Interviewer: What is the starting design, and how does it sit? The target is aminoacyl carrier protein 2 from Candidatus Venteria ishoeyi: MSFNQTEIQTQVNQILASFIQKATGWEGELDPETSLINGGLIDSLSLVNVVVALQQNFSIEIGIPEITLENFDTLNAIYQMIENKLGVGCAVCEFSFF

The binder is this nanobody: QVQLQESGGGLVQAGGSLRLSCAASGSIFSINSMGWYRQAPGKQRELVAAIFSDGKTLYANSVKGRFTISRDNAANTVYLQMNSLKPEDTAVYYCNVVIRYTIFQSEDYWGQGTQVTVSS

Predicted starting complex, target first:
Amino acid sequence: MSFNQTEIQTQVNQILASFIQKATGWEGELDPETSLINGGLIDSLSLVNVVVALQQNFSIEIGIPEITLENFDTLNAIYQMIENKLGVGCAVCEFSFF
Amino acid sequence: QVQLQESGGGLVQAGGSLRLSCAASGSIFSINSMGWYRQAPGKQRELVAAIFSDGKTLYANSVKGRFTISRDNAANTVYLQMNSLKPEDTAVYYCNVVIRYTIFQSEDYWGQGTQVTVSS
Repeated sequence: MSFNQTEIQTQVNQILASFIQKATGWEGELDPETSLINGGLIDSLSLVNVVVALQQNFSIEIGIPEITLENFDTLNAIYQMIENKLGVGCAVCEFSFF
Repeated sequence: QVQLQESGGGLVQAGGSLRLSCAASGSIFSINSMGWYRQAPGKQRELVAAIFSDGKTLYANSVKGRFTISRDNAANTVYLQMNSLKPEDTAVYYCNVVIRYTIFQSEDYWGQGTQVTVSS
């Protein structure tokens, strides 16, 4: 089953909100630019479990070099990393079109 | 080694205001976030508000519009201005400071907690 951007973002939000609620008790809306890792909303153990959940949900592999603040500190960063791995919204694909 | 000194709790009537403060001292290189959690008896501890090193803030929905978090970077001090207090805000409030070294390694520091009691 393929994913569109809306499905990716909705499912990423659901996964992250579950882990944040368990870690902090916070149940508010997640602004896509909210700092998840630097701010301590996701601790180091939870981050490992988040990576596993994303891999299982989207049937993708996330290597250790990809586990960076650039890729994981915000929802927007996670969306972009997942979209790139699934080939959704690929700017390079559009650039290559002549 | 980071020490946290909290102050400002107490008893207040509904509709009243309190201001909490928390000063961080010790071996502080960089603080990624400062914030406040609260825990009422029989409930899970919950994040109330946080302020990050870039100045962005986060609030629990139950306190938005009533509470304001701010930070004095020179004093490494965080404040929580609590207005329009409700009995539901009654809890022990804990200061939290996060120092992150790597994506996999951080240290959390916690205050001893200060009681806020809001009477009807």

Designer: Every structure and every gain or loss in binding here comes from a computer model, with nothing measured. Numbering is sequential along each chain, rather than by an antibody scheme.

The nanobody's framework and CDR2 lie against the target's stretch from Gln21 to Trp26, and CDR2 also reaches target Ser35, Gly39 and Leu41. In CDR3, Ile103 nestles among the target's Ile37, Leu47, Ile67, Thr68 and Leu69. This design is our first template, the best so far, to which changes are made.

Interviewer: What does Q105E/S106Q do?

Designer: In CDR3, Gln105 hydrogen-bonds through its backbone to target Ser44, while Ser106 has no steady contact. The candidate outperforms the template in silico and replaces it. Glu105 keeps the backbone bond, and Gln106 reaches target Asp43, so the extra length at 106 may help.

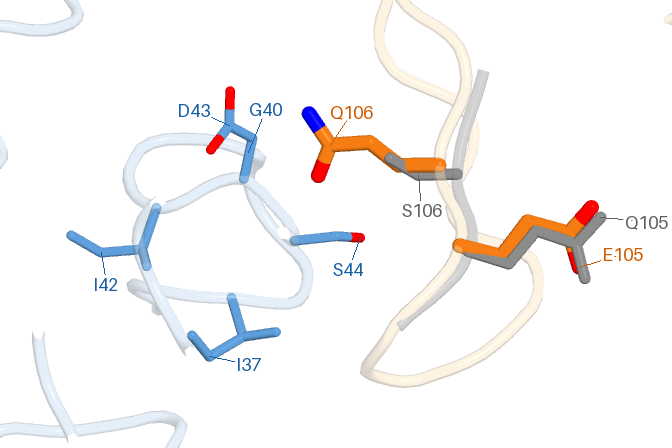
Q105E/S106Q near target Asp43 and Ser44, with old side chains gray, new ones orange and target residues blue. The close-ups each come from a single predicted structure, whose polar contacts are dashed; the text goes by what most predictions agree on, which may be fewer bonds.

Interviewer: And N32L/R100M?

Designer: Asn32 in CDR1 rests against target Asn38. Arg100 in CDR3 touches target Ile37 and Asn38 and hydrogen-bonds to the backbones of Ile37 and Ile42. Predicted binding is far weaker, with no reliable pose. Neither new side chain can donate a hydrogen bond, which may matter beside this polar loop.

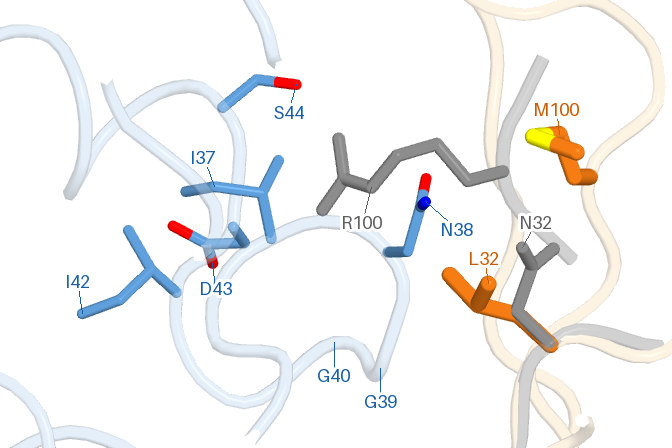
N32L/R100M overlaid on the template's pose, near target Ile37, Asn38 and Ile42.

Interviewer: What about R100G/F104L?

Designer: This removes the same arginine, along with CDR3's Phe104, which leans on target Ile67 and bonds through its backbone to Ser44. The pair is predicted to diminish binding sharply, and the model cannot place the binder confidently. Glycine may loosen the loop, while leucine offers less surface than the ring.

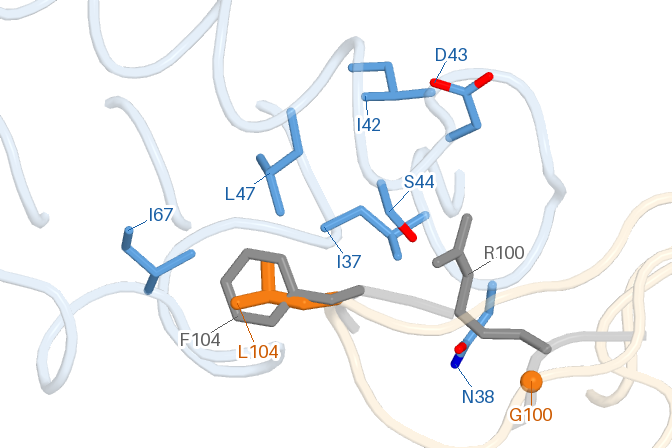
R100G/F104L beside target Ile37, Ser44 and Ile67.

Interviewer: How does L58F/F104R fare?

Designer: Leu58 in CDR2 sits against target Trp26 and Leu41, and Phe104 against Ile67. This candidate is expected to be a much weaker binder. No trustworthy pose emerges, but crowding at 58 and a charge beside a hydrophobic target residue are both plausible causes.

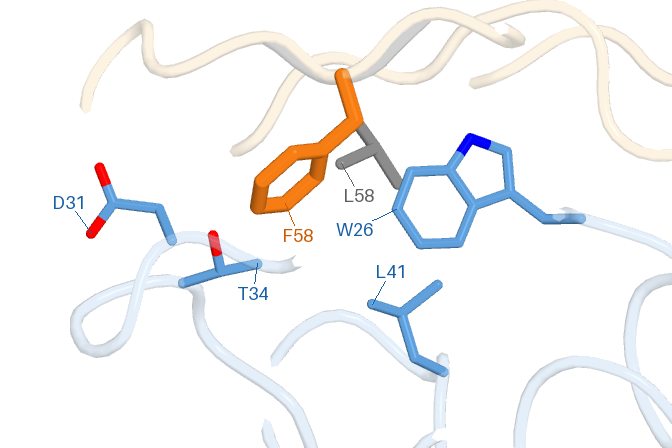
L58F overlaid on the template's pose, with target Trp26 and Leu41.

Interviewer: What happens with N32D/R100Q?

Designer: Both original residues touch target Asn38, and Arg100 also bonds to the target's backbone. The candidate underperforms in silico. Asp32 and Gln100 keep the packing, but the hydrogen bonds from 100 disappear, and binder Glu46 leaves target Gly25. Binder Gln106 gains a bond to Ile37's backbone, apparently too little to compensate.

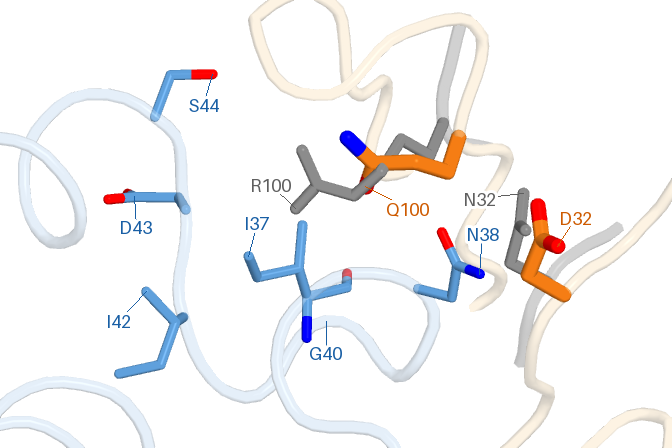
N32D/R100Q near target Ile37, Asn38 and Ile42.

Interviewer: What about S53D/K56R, in CDR2?

Designer: Ser53 has no lasting contact, and Lys56 only grazes target Glu33. Predicted binding is stronger, making this the template. Asp53 hydrogen-bonds to target Asn38, Arg56 brushes the acidic Asp31 and Glu33, and binder Val98 picks up target Gly39. The new bond and the arginine's reach could each contribute.

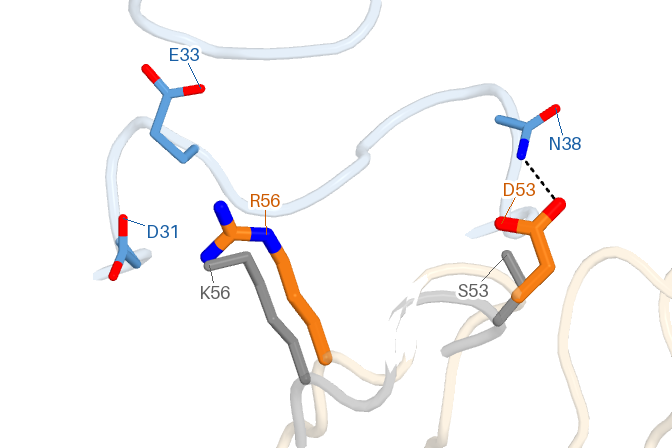
S53D/K56R with target Asp31, Glu33 and Asn38.

Interviewer: And N32L/Q106Y?

Designer: In this template, Asn32 hydrogen-bonds to target Asn38, and Gln106 lies against Asp43. The candidate is far inferior by the score and has no dependable pose. Leucine cannot make that bond, and tyrosine may be too bulky at 106.

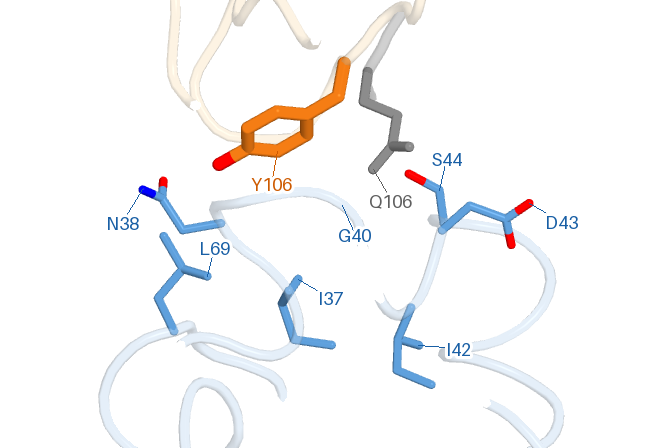
N32L/Q106Y's tyrosine substitution overlaid on the template's pose, near target Ile37, Asp43 and Ser44.

Interviewer: What does F29S/Q106P do?

Designer: Phe29 in CDR1 has no regular target contact, while Gln106 touches target Asp43. The changes are predicted to diminish binding greatly, leaving the placement uncertain. Proline could distort CDR3, and Phe29 may support CDR1 from within, though the contacts show neither.

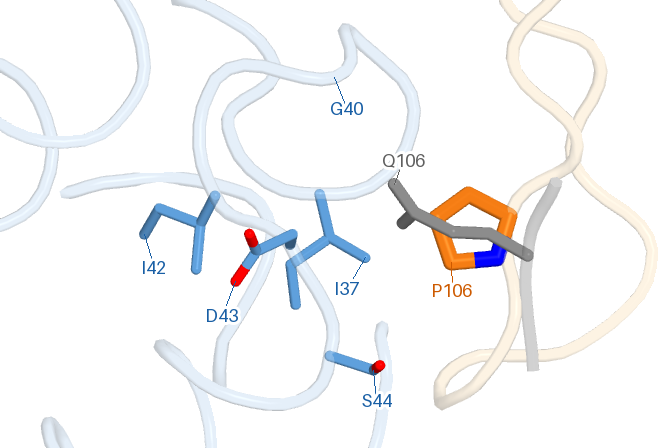
Q106P near target Ile42, Asp43 and Ser44.

Interviewer: How about R100Q/E105G?

Designer: Arg100 touches target Ile37 and Asn38, bonding to Ile37's backbone, and Glu105's backbone bonds to target Ser44. Predicted binding is much weaker, without a settled pose. Glutamine at 100 lost its hydrogen bonds earlier, and glycine may add unhelpful flexibility.

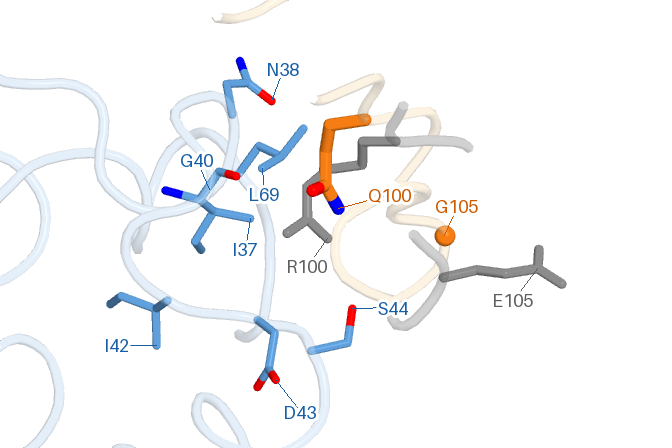
R100Q/E105G beside target Ile37, Asn38 and Ser44.

Interviewer: And R100S/D108R?

Designer: Arg100 holds those same contacts, while Asp108, further along CDR3, has no steady partner. The candidate outperforms the template by a wide margin in silico and takes its place.

Ser100 hydrogen-bonds to the backbone of target Asn38, Arg108 to that of Gly40, and Gln106 to that of Ile37. Binder Val98 loses target Gly39, Glu105 loses Ser44, and Gln106 leaves Asp43. I infer that a small serine makes room for Gln106 while the new arginine suits an acidic target. So arginine at 100 is dispensable in this combination, although neither change can be credited alone.

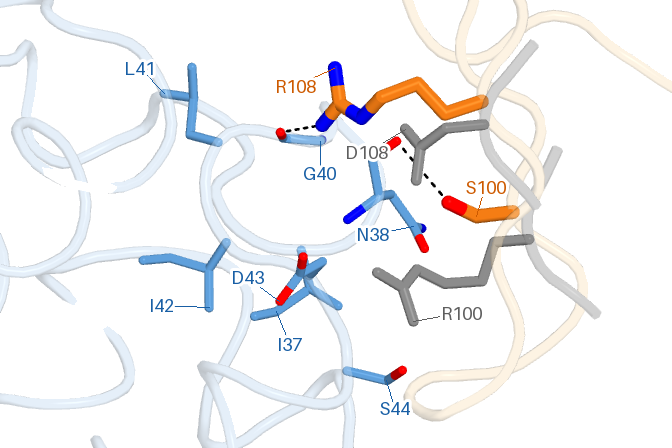
R100S/D108R with target Ile37, Asn38 and Gly40.

Interviewer: What comes of F52I/Y59S?

Designer: Both are in CDR2. Phe52 covers target Thr34, Gly39 and Leu41, and Tyr59's backbone bonds to Trp26. We expect a far weaker binder. Ile52 touches only target Ser35 and Gly39, and Ser59 hardly meets Trp26. Binder Arg56 trades its salt bridge with target Asp31 for a bond to Glu33's backbone, and Ser100 loses its hydrogen bond. The smaller side chains may let this whole face shift.

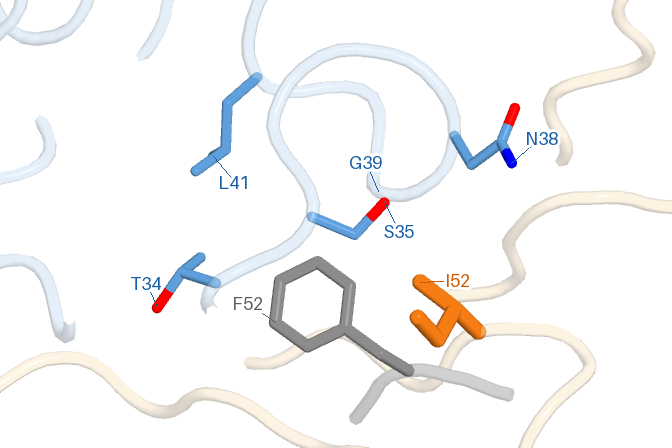
F52I near target Thr34, Ser35, Gly39 and Leu41.

Interviewer: What about F104Q/R108Q?

Designer: Phe104 contacts target Ile67 and Ser44, and Arg108 bonds to Gly40's backbone. The candidate is inferior by the score. Gln108 preserves that bond, but Gln104 loses Ile67 and just skims Ser44. Ser100's bond also goes, though binder Val98 and Gln106 regain some packing. Losing the ring, the positive charge or both could explain it.

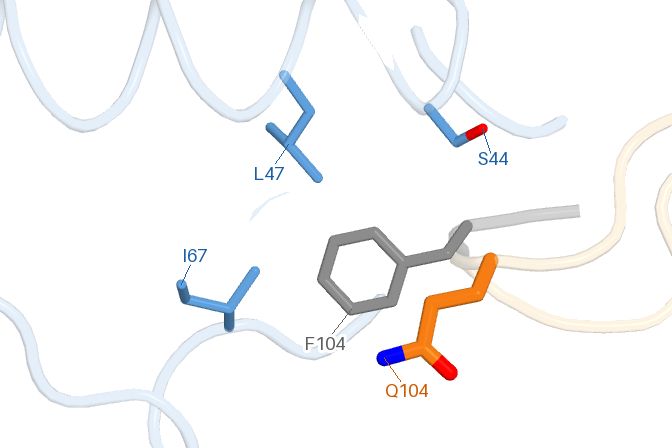
F104Q beside target Ser44, Leu47 and Ile67.

Interviewer: And L58R/F104Y?

Designer: Leu58 rests on target Trp26, and Phe104 on Ile67. This pair underperforms badly in silico, and the model finds no convincing pose. Both changes bring polar groups to hydrophobic contacts, so the result cannot tell us whether tyrosine alone would be tolerated.

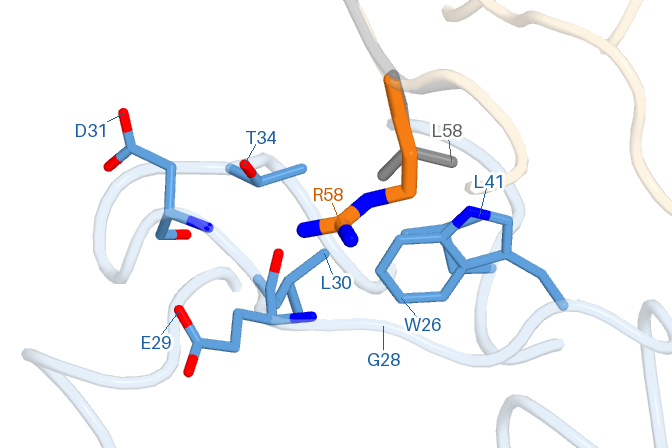
L58R overlaid on the template's pose, near target Trp26 and Leu41.

Interviewer: How does S100K/F104R turn out?

Designer: Ser100 bonds to the backbone of target Asn38, and Phe104 has its contacts with Ser44 and Ile67. Predicted binding falls steeply. Lys100 touches Asn38 without the hydrogen bond, while Arg104 keeps the Ser44 bond but loses Ile67. Holding that backbone bond seems insufficient, and extra positive charge is no general remedy.

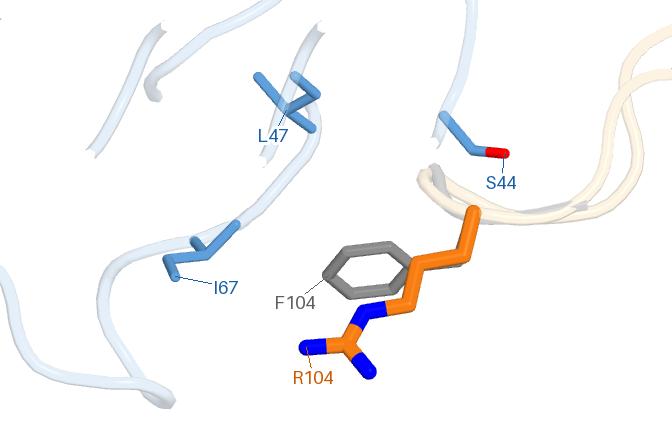
F104R with target Ser44, Leu47 and Ile67.

Interviewer: What about R56K/Y59W?

Designer: Arg56 forms a salt bridge with target Asp31 and lies against Glu33, while Tyr59's backbone bonds to Trp26. The candidate is expected to be a weaker binder. Trp59 retains the bond, and Lys56 still touches Glu33, but the salt bridge is gone. Arginine's longer, broader tip probably reaches Asp31 more easily.

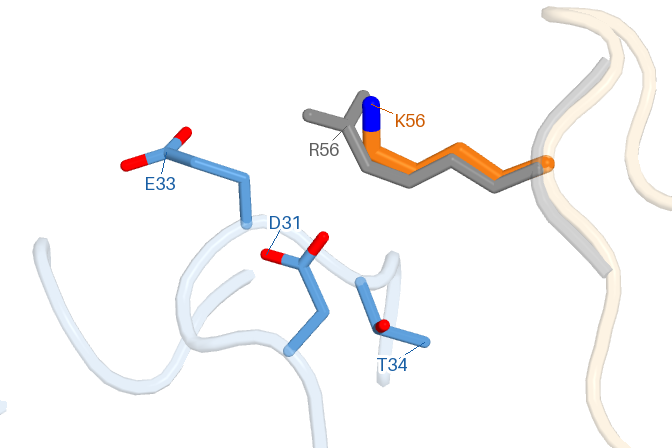
R56K near target Asp31 and Glu33.

Interviewer: And R56G/Q106S?

Designer: Arg56 has that salt bridge, and Gln106 now hydrogen-bonds to the backbones of target Ile37 and Ile42. By the score the result is greatly inferior, with no pose to rely on. Both replacements are likely too short to reach the old partners.

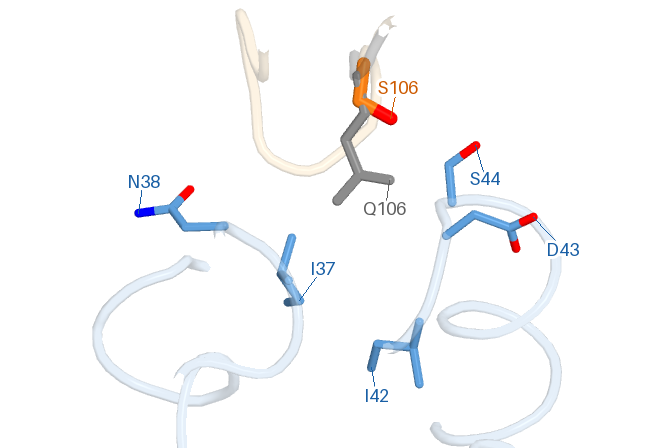
Q106S beside target Ile37 and Ile42.

Interviewer: What does S33F/R108T do?

Designer: Binder Ser33, in CDR1, bonds to the backbone of target Gly39, and Arg108 to that of Gly40. The changes are predicted to diminish binding severely. Phe33 touches Gly39 without bonding, and Thr108 makes no consistent contact. Binder Phe52 swaps target Leu41 for Ser35, and Tyr59 loses its bond to Trp26. The added ring may push its neighbours aside, while threonine seems too short.

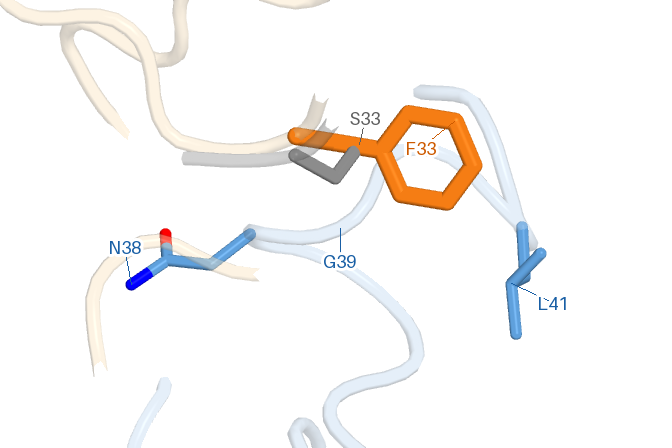
S33F near target Asn38, Gly39 and Leu41.

Interviewer: And R56F/R108Y?

Designer: These arginines engage target Asp31 and Glu33, and Gly40's backbone, respectively. Predicted binding is far weaker. Phe56 lies against target Asp31 and Thr34 with no salt bridge. Tyr108 keeps the Gly40 bond and adds packing on Gly40 and Asp43. Aromatic contact apparently cannot replace two positive charges near acidic residues.

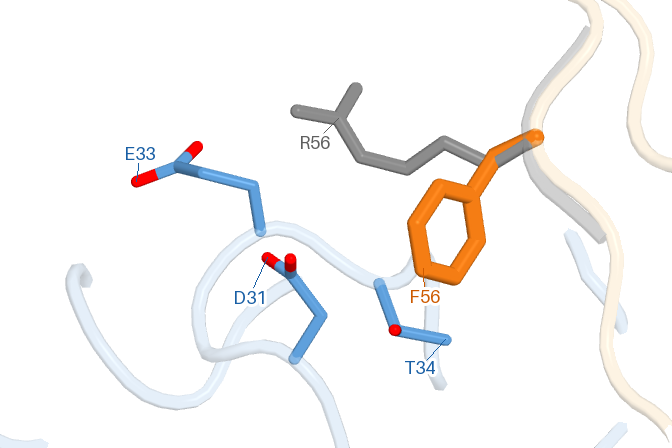
R56F with target Asp31, Glu33 and Thr34.

Interviewer: Which design comes out best overall?

Designer: The template carrying S53D/K56R/R100S/Q105E/S106Q/D108R. It far outperforms the starting design in silico, and its predicted interface is confident. Its sequence is: QVQLQESGGGLVQAGGSLRLSCAASGSIFSINSMGWYRQAPGKQRELVAAIFDDGRTLYANSVKGRFTISRDNAANTVYLQMNSLKPEDTAVYYCNVVISYTIFEQERYWGQGTQVTVSS

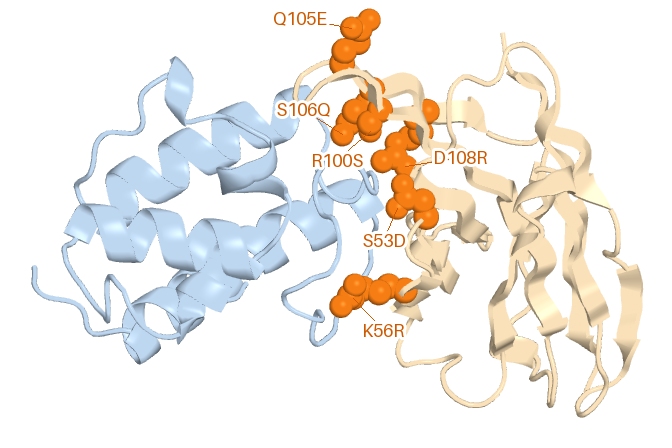
The final complex, with the target pale blue, the binder pale orange and side chains that differ from the start as orange spheres.

Interviewer: So what does this target want from a binder?

Designer: The predictions favor hydrogen bonds to the exposed backbone of the target's loop from Ile37 to Ile42. Small serines at binder positions 33 and 100 supply some, with the longer Gln106 and Arg108 supplying others. Binder Asn32 sits alongside, and Arg56 pairs with target Asp31.

Around that polar centre, they favor hydrophobic contacts. Binder Phe52 covers target Leu41, Leu47 and Leu58 meet target Trp26, and Ile103 and Phe104 occupy the patch around target Ile67. Binder Leu47, Tyr59 and Phe104 also bond through their backbones. Asp53 and Glu105 are carried along, but have no steady contact in the final model.

The predictions argue against polar or smaller replacements for Phe104, bulk at 33, shortening Gln106, and giving up the arginines at 56 and 108. Since every candidate pairs two changes, these preferences for individual positions remain inferences.